Side-chain replacements in a minibinder for a lipoyl-binding domain

The target is a lipoyl-binding domain-containing protein from Verrucomicrobiota.

Target sequence: MASADTTLLFKRSQFATRLPLDCSYNPSHFWARQDKDGMWRVGFTKFATRMLGDMVDHDFEAKPGTAIEPGQILGWVEGFKAISDVYGFCSGAFVGVNSALQNNISLINKKPYADGWLYEARGTLDDKCVDAHGYAAILNQTIDKMLEQQEAQKSADIE

Starting binder sequence: LFELLKEIRRGDGIRSIMGDFEDIDGEPDTIEFFEVAKEFQRKIRKEKPKNLEEFLKLFNEFVEKAKEKGLNKLLKKFLNALEFYIKNQ

Backbone model:
């Protein structure tokens, strides 16, 4: 159950989301949540899913039990608007993918922080990972840059 | 080069470069541009260019494909936004 004590509200323009407080985040727009046995579950943030659009396809190159490093390319996800690599979140071992996505890839869009997770891994996070407040700051910076470029294009079109 | 390739391979990268935060979906030219851009992303992923020459070959193919599809307006916007992005790294 989501509440003010479990999520951080983020709003900019038409984009609104609640960032789970029990997740770690990175600058590539992934979240990770650790279970009681120390396993990390990793997925896209809602911001990333909005940028990709409706999901179309996915594939993972990584195999269970193999070594994983932060930033390592594990596979890809294709949305209607773009394709994204899926990056390693931690240093350790790849465990497996979310098999539910084979039959219901829209879970990535519909439930990004719940059933729409991408993969699981074990390991240690690097120093680029932040909490929900740190990720909100990353989102503000990203959106600021996008809006600045949008305004520059509008000015050029008028001129 | 490596930072630009990382940006292009990220799901929010092309839209971040273009400054396309607001949803303007549904226009035929926009839809077709997404498809051409995804083809470029697929080629980057498959061929893994290692230097500027290999990158420019794939980039020029993307540019020519967009021109063939009549997407000159969106292509010009993308090229202008990319130049701005590179200068402000």
């Amino acid at each position: 159950m989501a509440s003010a004590d479990t999520t951080l509200l983020f709003k900019r323009s038409q984009f609104a989301t609640r960032l789970p407080l029990d997740c770690s985040y990175n600058p590539s727009h992934f979240w990770a949540r650790q279970d009681k046995d120390g396993m990390w579950r990793v997925g896209f943030t809602k911001f990333a899913t909005r940028m990709l659009g409706d999901m179309v396809d996915h594939d993972f190159e990584a195999k269970p039990g193999t070594a994983i490093e932060p930033g390592q390319i594990l596979g890809w996800v294709e949305g209607f608007k773009a394709i994204s690599d899926v990056y390693g979140f931690c240093s350790g071992a790849f465990v497996g993918v979310n098999s539910a996505l084979q039959n219901n890839i829209s879970l990535i869009n519909k439930k990004p922080y719940a059933d729409g997770w991408l993969y699981e891994a074990r390991g240690t996070l690097d120093d680029k990972c932040v909490d929900a407040h740190g990720y909100a700051a990353i989102l503000n910076q990203t959106i600021d840059k996008m809006l600045e470029q949008q305004e520059a294009q509008k000015s050029a079109d008028i001129e | 080069l490596f930072e630009l390739l990382k940006e292009i391979r990220r799901g929010d990268g092309i839209r971040s470069i273009m400054g396309d935060f607001e949803d303007i979906d549904g226009e035929p030219d926009t839809i077709e541009f997404f498809e051409v851009a995804k083809e470029f992303q697929r080629k980057i992923r498959k061929e893994k260019p290692k230097n500027l020459e290999e990158f420019l070959k794939l980039f020029n193919e993307f540019v020519e494909k967009a021109k063939e599809k009549g997407l000159n307006k969106l292509l010009k916007k993308f090229l202008n936004a990319l130049e701005f992005y590179i200068k402000n790294q």

All structures and binding outcomes here are computed predictions, not measurements.

Compared with the starting design, does the binder replacement Phe34→Glu improve binding? No, predicted binding declines. Phe34, in the binder's third helix, rests against target Lys81. Glutamate could in principle pair with that lysine, yet the variant cannot be placed reliably on the target, which suggests that charge is a poor substitute for the ring.

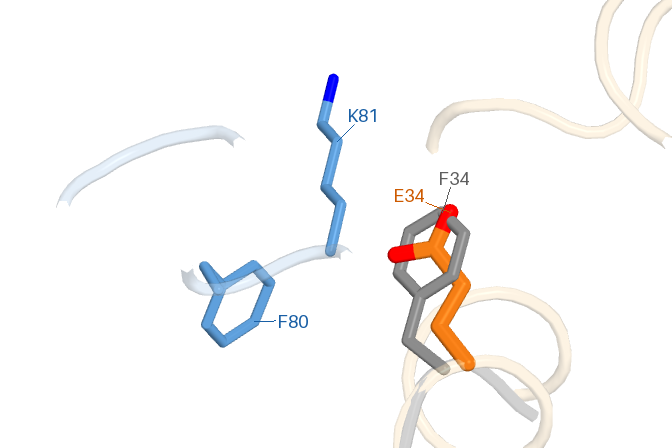
Phe34→Glu near target Phe80 and Lys81, with the old side chain gray, the new one orange and target residues blue. The close-ups each come from a single predicted structure, whose polar contacts are dashed; the text counts only contacts that most of the models share.

Does a variant with Phe21→Trp and Arg45→Asn bind more tightly than the best design so far? No, modelled binding is weaker. Phe21, in the second helix, lies among target Phe15, Phe47, Ile143, Met146 and Leu147. Arg45, in the third, touches target Trp76 and forms a salt bridge with Asp85. No dependable complex emerges, and either the larger ring or the lost charge could be responsible.

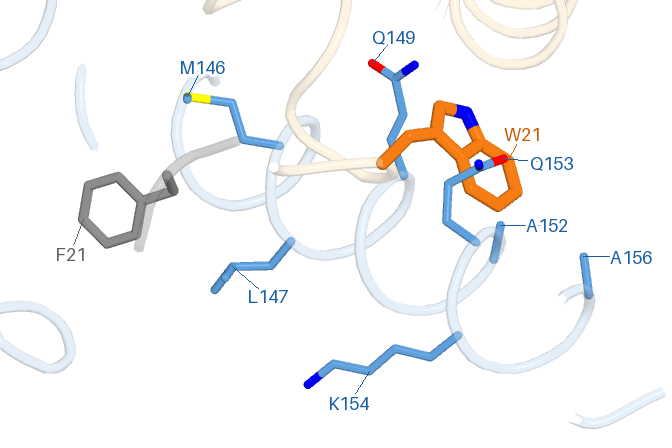
Phe21→Trp with target Met146, Leu147 and Gln149.

Is pairing Phe34→Glu with Lys38→His harmful or helpful to the complex? Harmful, by prediction. Binder Lys38, in the third helix, forms a salt bridge with target Glu78 and hydrogen-bonds to the backbone of Gly79 and Phe80. Shorter, mostly neutral histidine probably cannot do the same, but the variant's placement is uncertain and Phe34→Glu is already unfavorable alone.

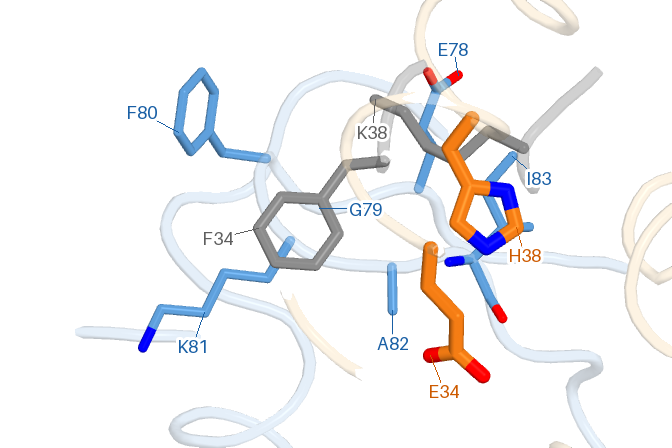
Lys38→His and Phe34→Glu beside target Glu78 through Ile83.

Do Gly11→Gln and Gln41→Phe improve on the best design so far? No, computed binding declines. The backbone of Gly11, in a binder loop, hydrogen-bonds to target Ser84, while Gln41, in the third helix, bonds to the backbone of target Ile83. Glutamine may crowd the loop, and a phenylalanine side chain cannot keep the Ile83 bond, though no reliable structure confirms either explanation.

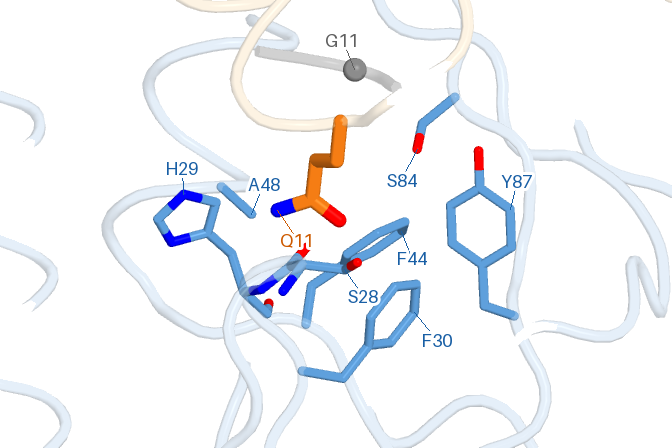
Gly11→Gln with target His29, Ser84 and Tyr87.

Is binding tighter with Lys38→Leu and Ala81→Thr? No, it is expected to be weaker. Leucine removes the charge facing target Glu78. Threonine adds a branched side chain in the binder's fifth helix, where the Ala81 backbone hydrogen-bonds to target Gln149. The complex is left uncertain, and this step cannot separate the two effects.

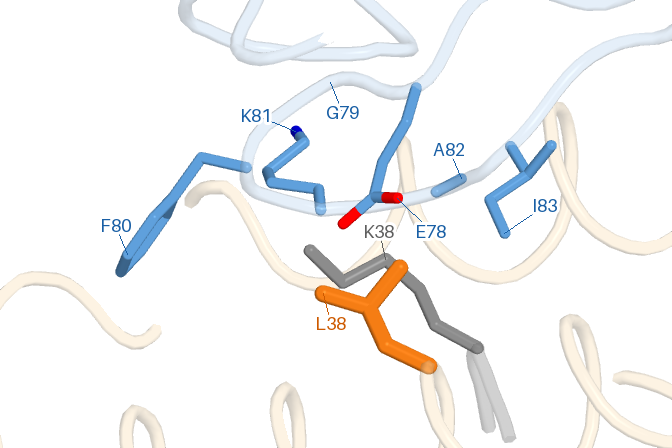
Lys38→Leu beside target Glu78 through Ile83.

Do Gly11→Asn and Arg45→Val harm or help? They harm predicted binding, and the binder finds no convincing position. The loop again loses glycine's flexibility, and valine cannot reproduce arginine's salt bridge to target Asp85. Either loss might matter.

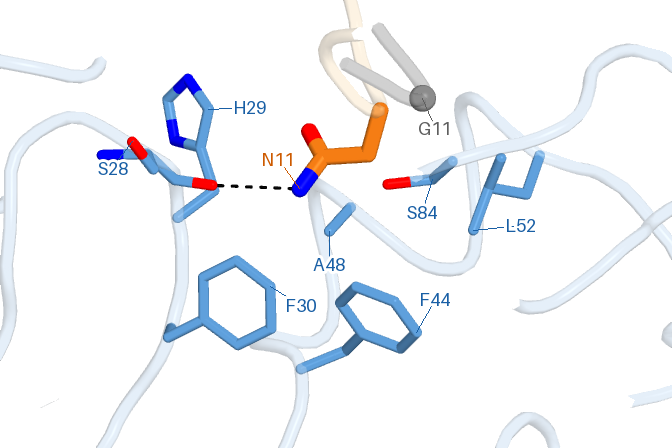
Gly11→Asn with target Ser28, His29 and Ser84.

Does Phe84→Tyr improve binding over the best design so far? No, the predictions are on a par. This fifth-helix ring stays against target Gln149, adding contact with Ala152 and a hydrogen bond to Glu148. Elsewhere, binder Gly19 gains a hydrogen bond to target Gln150, while binder Asp12 loses its bond to target His29. The changes may offset each other, and phenylalanine stays.

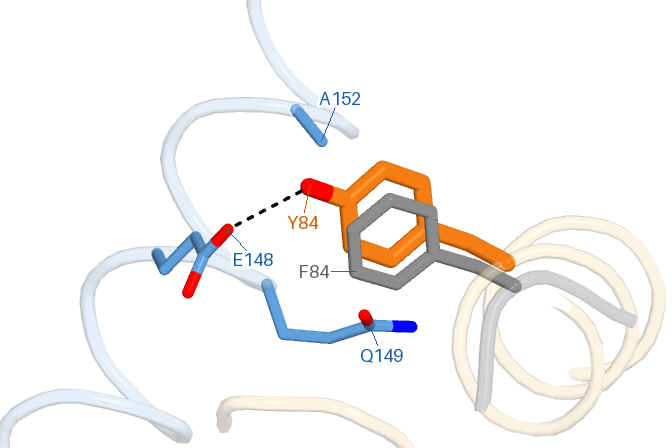
Phe84→Tyr with target Glu148, Gln149 and Ala152.

Does the Gln41→Trp variant bind more tightly? No, computed binding is essentially unchanged. Tryptophan gives up glutamine's hold on target Ile83 and finds no lasting partner. The binder shifts, trading contacts at target Ser84 and Asp85 for others at Tyr87, which may compensate. The starting design remains the best design so far.

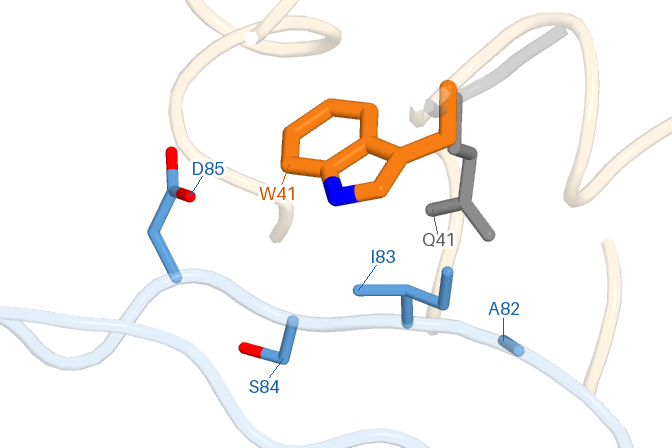
Gln41→Trp beside target Ala82 through Asp85.

Are Arg15→Met and Asp25→Glu together harmful or helpful? Helpful, by a large predicted margin, and both are carried forward. Arg15, in the second helix, hydrogen-bonds to the backbone of target Arg50 and Met51 but sits near the like charge of Lys81. Methionine only grazes target Lys81 and Ala82. In a binder loop, Asp25 pairs with target Lys81, whereas Glu25 has no consistent contact.

The binder also shifts, bringing its Phe34 against target Phe80 and its Asn80 into a hydrogen bond with target Gln153, while its Phe21 leaves target Phe15. Relief of charge repulsion is a plausible reason for the gain, but neither replacement is tested alone.

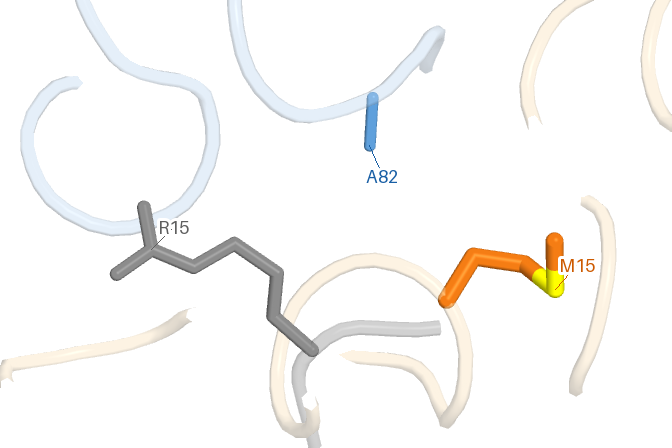
Arg15→Met with target Ala82.

Compared with this new design, does Phe21→Lys improve binding? No, predicted binding declines. Binder Phe21 now only brushes target Lys81 and Gln150, and lysine makes similarly faint contact with target Ser13 and Gln14. Binder Lys77 and Asn80 lose their hydrogen bonds to target Gln153, so the cost may be indirect.

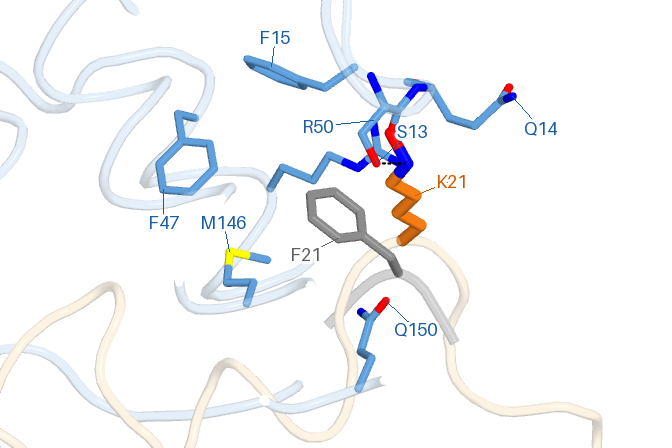
Phe21→Lys with target Ser13, Gln14 and Gln150.

Does Phe34→Ser give tighter binding than the best design so far? No, modelled binding is weaker. The ring lies against target Phe80 and Lys81, which small, polar serine scarcely reaches. Binder Lys38 also loses contact with target Lys81, suggesting that the ring helps seat its neighbor.

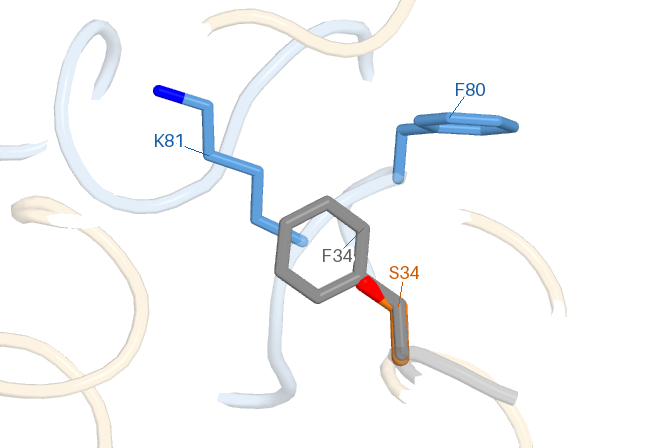
Phe34→Ser with target Phe80 and Lys81.

Is combining Phe21→Tyr with Arg42→Tyr harmful or helpful? Very harmful, according to the prediction. Binder Phe21 has little contact to lose, but Arg42, in the third helix, forms a salt bridge with target Glu78 and leans on Ile83. Losing that charge is a plausible cause, although without a trustworthy structure or a separate test, Tyr21 may share the blame.

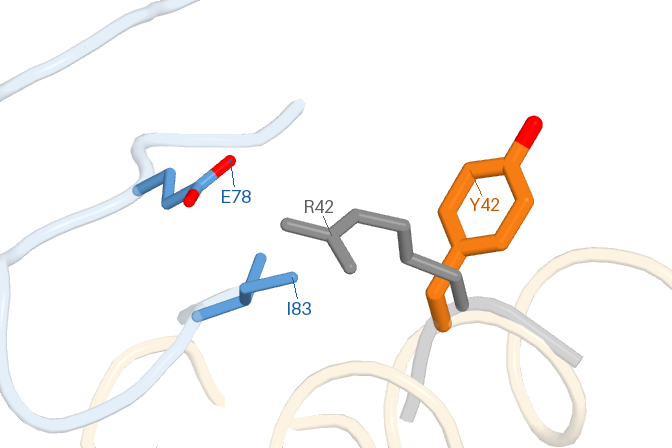
Arg42→Tyr with target Glu78 and Ile83.

Does Lys38→Leu on its own improve binding? No, computed binding falls sharply. Leucine still fits against target Glu78, Ala82 and Ile83, but the salt bridge and the hydrogen bonds to the Gly79 and Phe80 backbone disappear. Binder Arg42 also slips off target Ile83. Nonpolar contact apparently cannot make up for lysine's charged tip.

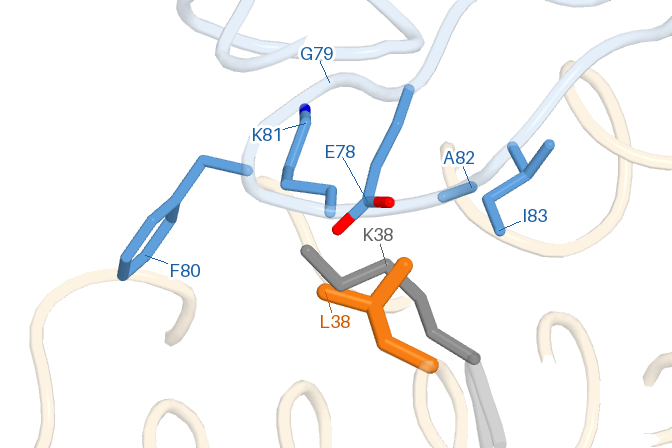
Lys38→Leu with target Glu78, Gly79, Phe80 and Ile83.

Does the Asp20→Gln variant bind more tightly than the best design so far? Yes, it is predicted to bind far more tightly, and the replacement is kept. Asp20, in the second helix, only skims the target. Longer, neutral glutamine hydrogen-bonds to the backbone of target Met146 and Gln150 and rests on Gln149. Its amide can donate hydrogen bonds where aspartate cannot, which probably contributes. Binder Glu22 also gains a salt bridge to target Arg50, although binder Arg45 loses its bridge to target Asp85 in this step.

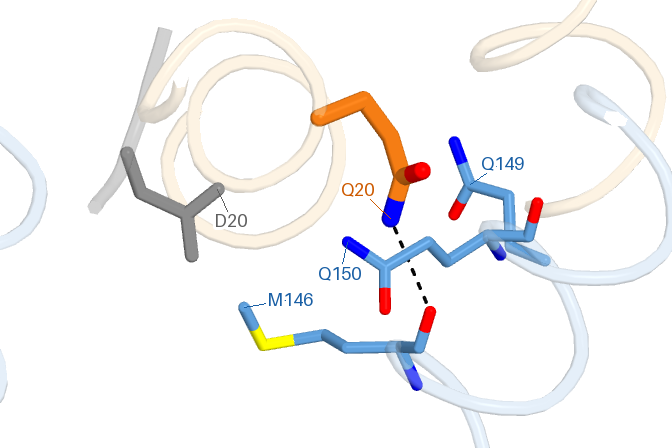
Asp20→Gln with target Met146, Gln149 and Gln150.

Is Arg9→Phe harmful or helpful to the complex? Helpful in the model, so it is carried forward. Arg9, in the first helix, holds target Asp85 through a salt bridge and a backbone hydrogen bond, whereas phenylalanine just grazes target Ile83. Binder Arg10 takes over the backbone bond and settles against target Ile73 and Asp85. The benefit may therefore come from this neighbor more than from the ring's own contact.

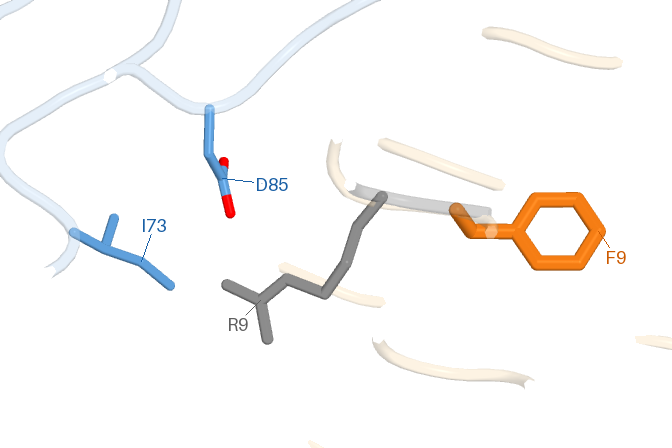
Arg9→Phe with target Ile73 and Asp85.

Do Phe34→Gln and Ala81→Arg improve on the best design so far? No, predicted binding declines. Glutamine keeps contact with target Lys81 but loses Phe80. Arginine hydrogen-bonds to target Gln149, which alanine hardly reaches, while binder Gln20 loses its contact there and its bond to target Met146. Either replacement could be the costly one.

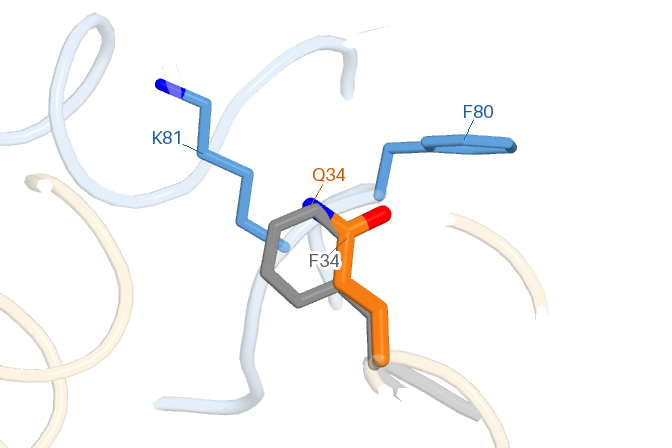
Phe34→Gln with target Phe80 and Lys81.

Is binding tighter with Ser16→Ala? No, it is expected to be essentially unchanged, and serine stays. This second-helix residue lightly touches target Met146 and Gln149, and alanine still brushes Met146. Binder Arg42 loses contact with target Ile83, but the serine hydroxyl seems to contribute little.

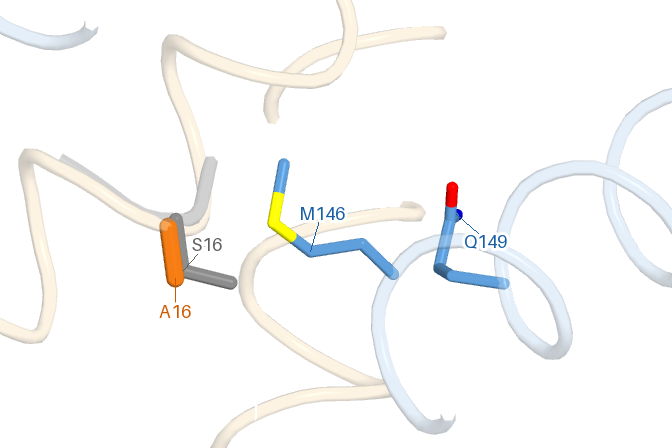
Ser16→Ala with target Met146 and Gln149.

Do Phe34→Glu and Lys38→Ile harm or help the complex? They greatly harm computed binding. Glutamate touches target Lys81 but not Phe80, and binder Ile31 loses that ring too. Isoleucine preserves lysine's packing without its salt bridge or backbone hydrogen bonds. Both losses echo earlier steps, though their shares here are unknown.

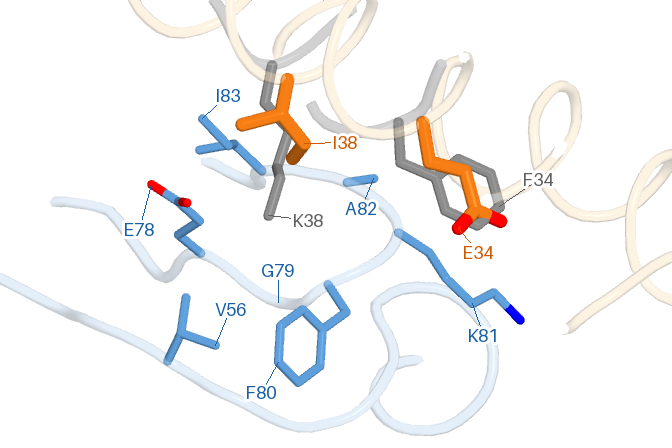
Lys38→Ile and Phe34→Glu with target Val56 and Glu78 through Ile83.

The best design overall carries Arg9→Phe, Arg15→Met, Asp20→Gln and Asp25→Glu. It is predicted to bind far better than the start, and its interface is modelled with confidence.

Final binder sequence: LFELLKEIFRGDGIMSIMGQFEDIEGEPDTIEFFEVAKEFQRKIRKEKPKNLEEFLKLFNEFVEKAKEKGLNKLLKKFLNALEFYIKNQ

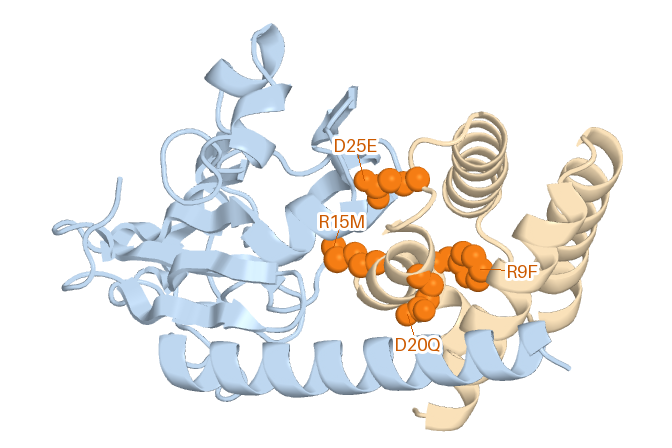
The final complex, with the target pale blue, the binder pale orange and side chains that differ from the start as orange spheres.

What does this target want from a binder? The predictions favor a third helix that combines nonpolar packing with positive charge. Binder position 34 does best as phenylalanine, against target Phe80 and Lys81, and position 38 as lysine, reaching target Glu78 and the nearby backbone. In the final complex, binder Arg42 and Arg45 pair with target Glu78 and Asp85 respectively, though neither arginine is tested alone.

In the second helix, the predictions favor glutamine at position 20, a neutral donor long enough to reach the target backbone at Met146. They also favor Met15 together with loop residue Glu25. The methionine ends up against target Ala48, Met51 and Leu52, and the glutamate pairs with target Lys81. Phenylalanine is preferred at binder position 9, with neighboring Arg10 holding target Asp85.

The replacements tried alone at binder positions 16, 41 and 84 make little predicted difference. The predictions argue against polar side chains at 34, nonpolar ones at 38 and lysine at 21, and, less certainly, against replacing Gly11 or the arginines at 42 and 45.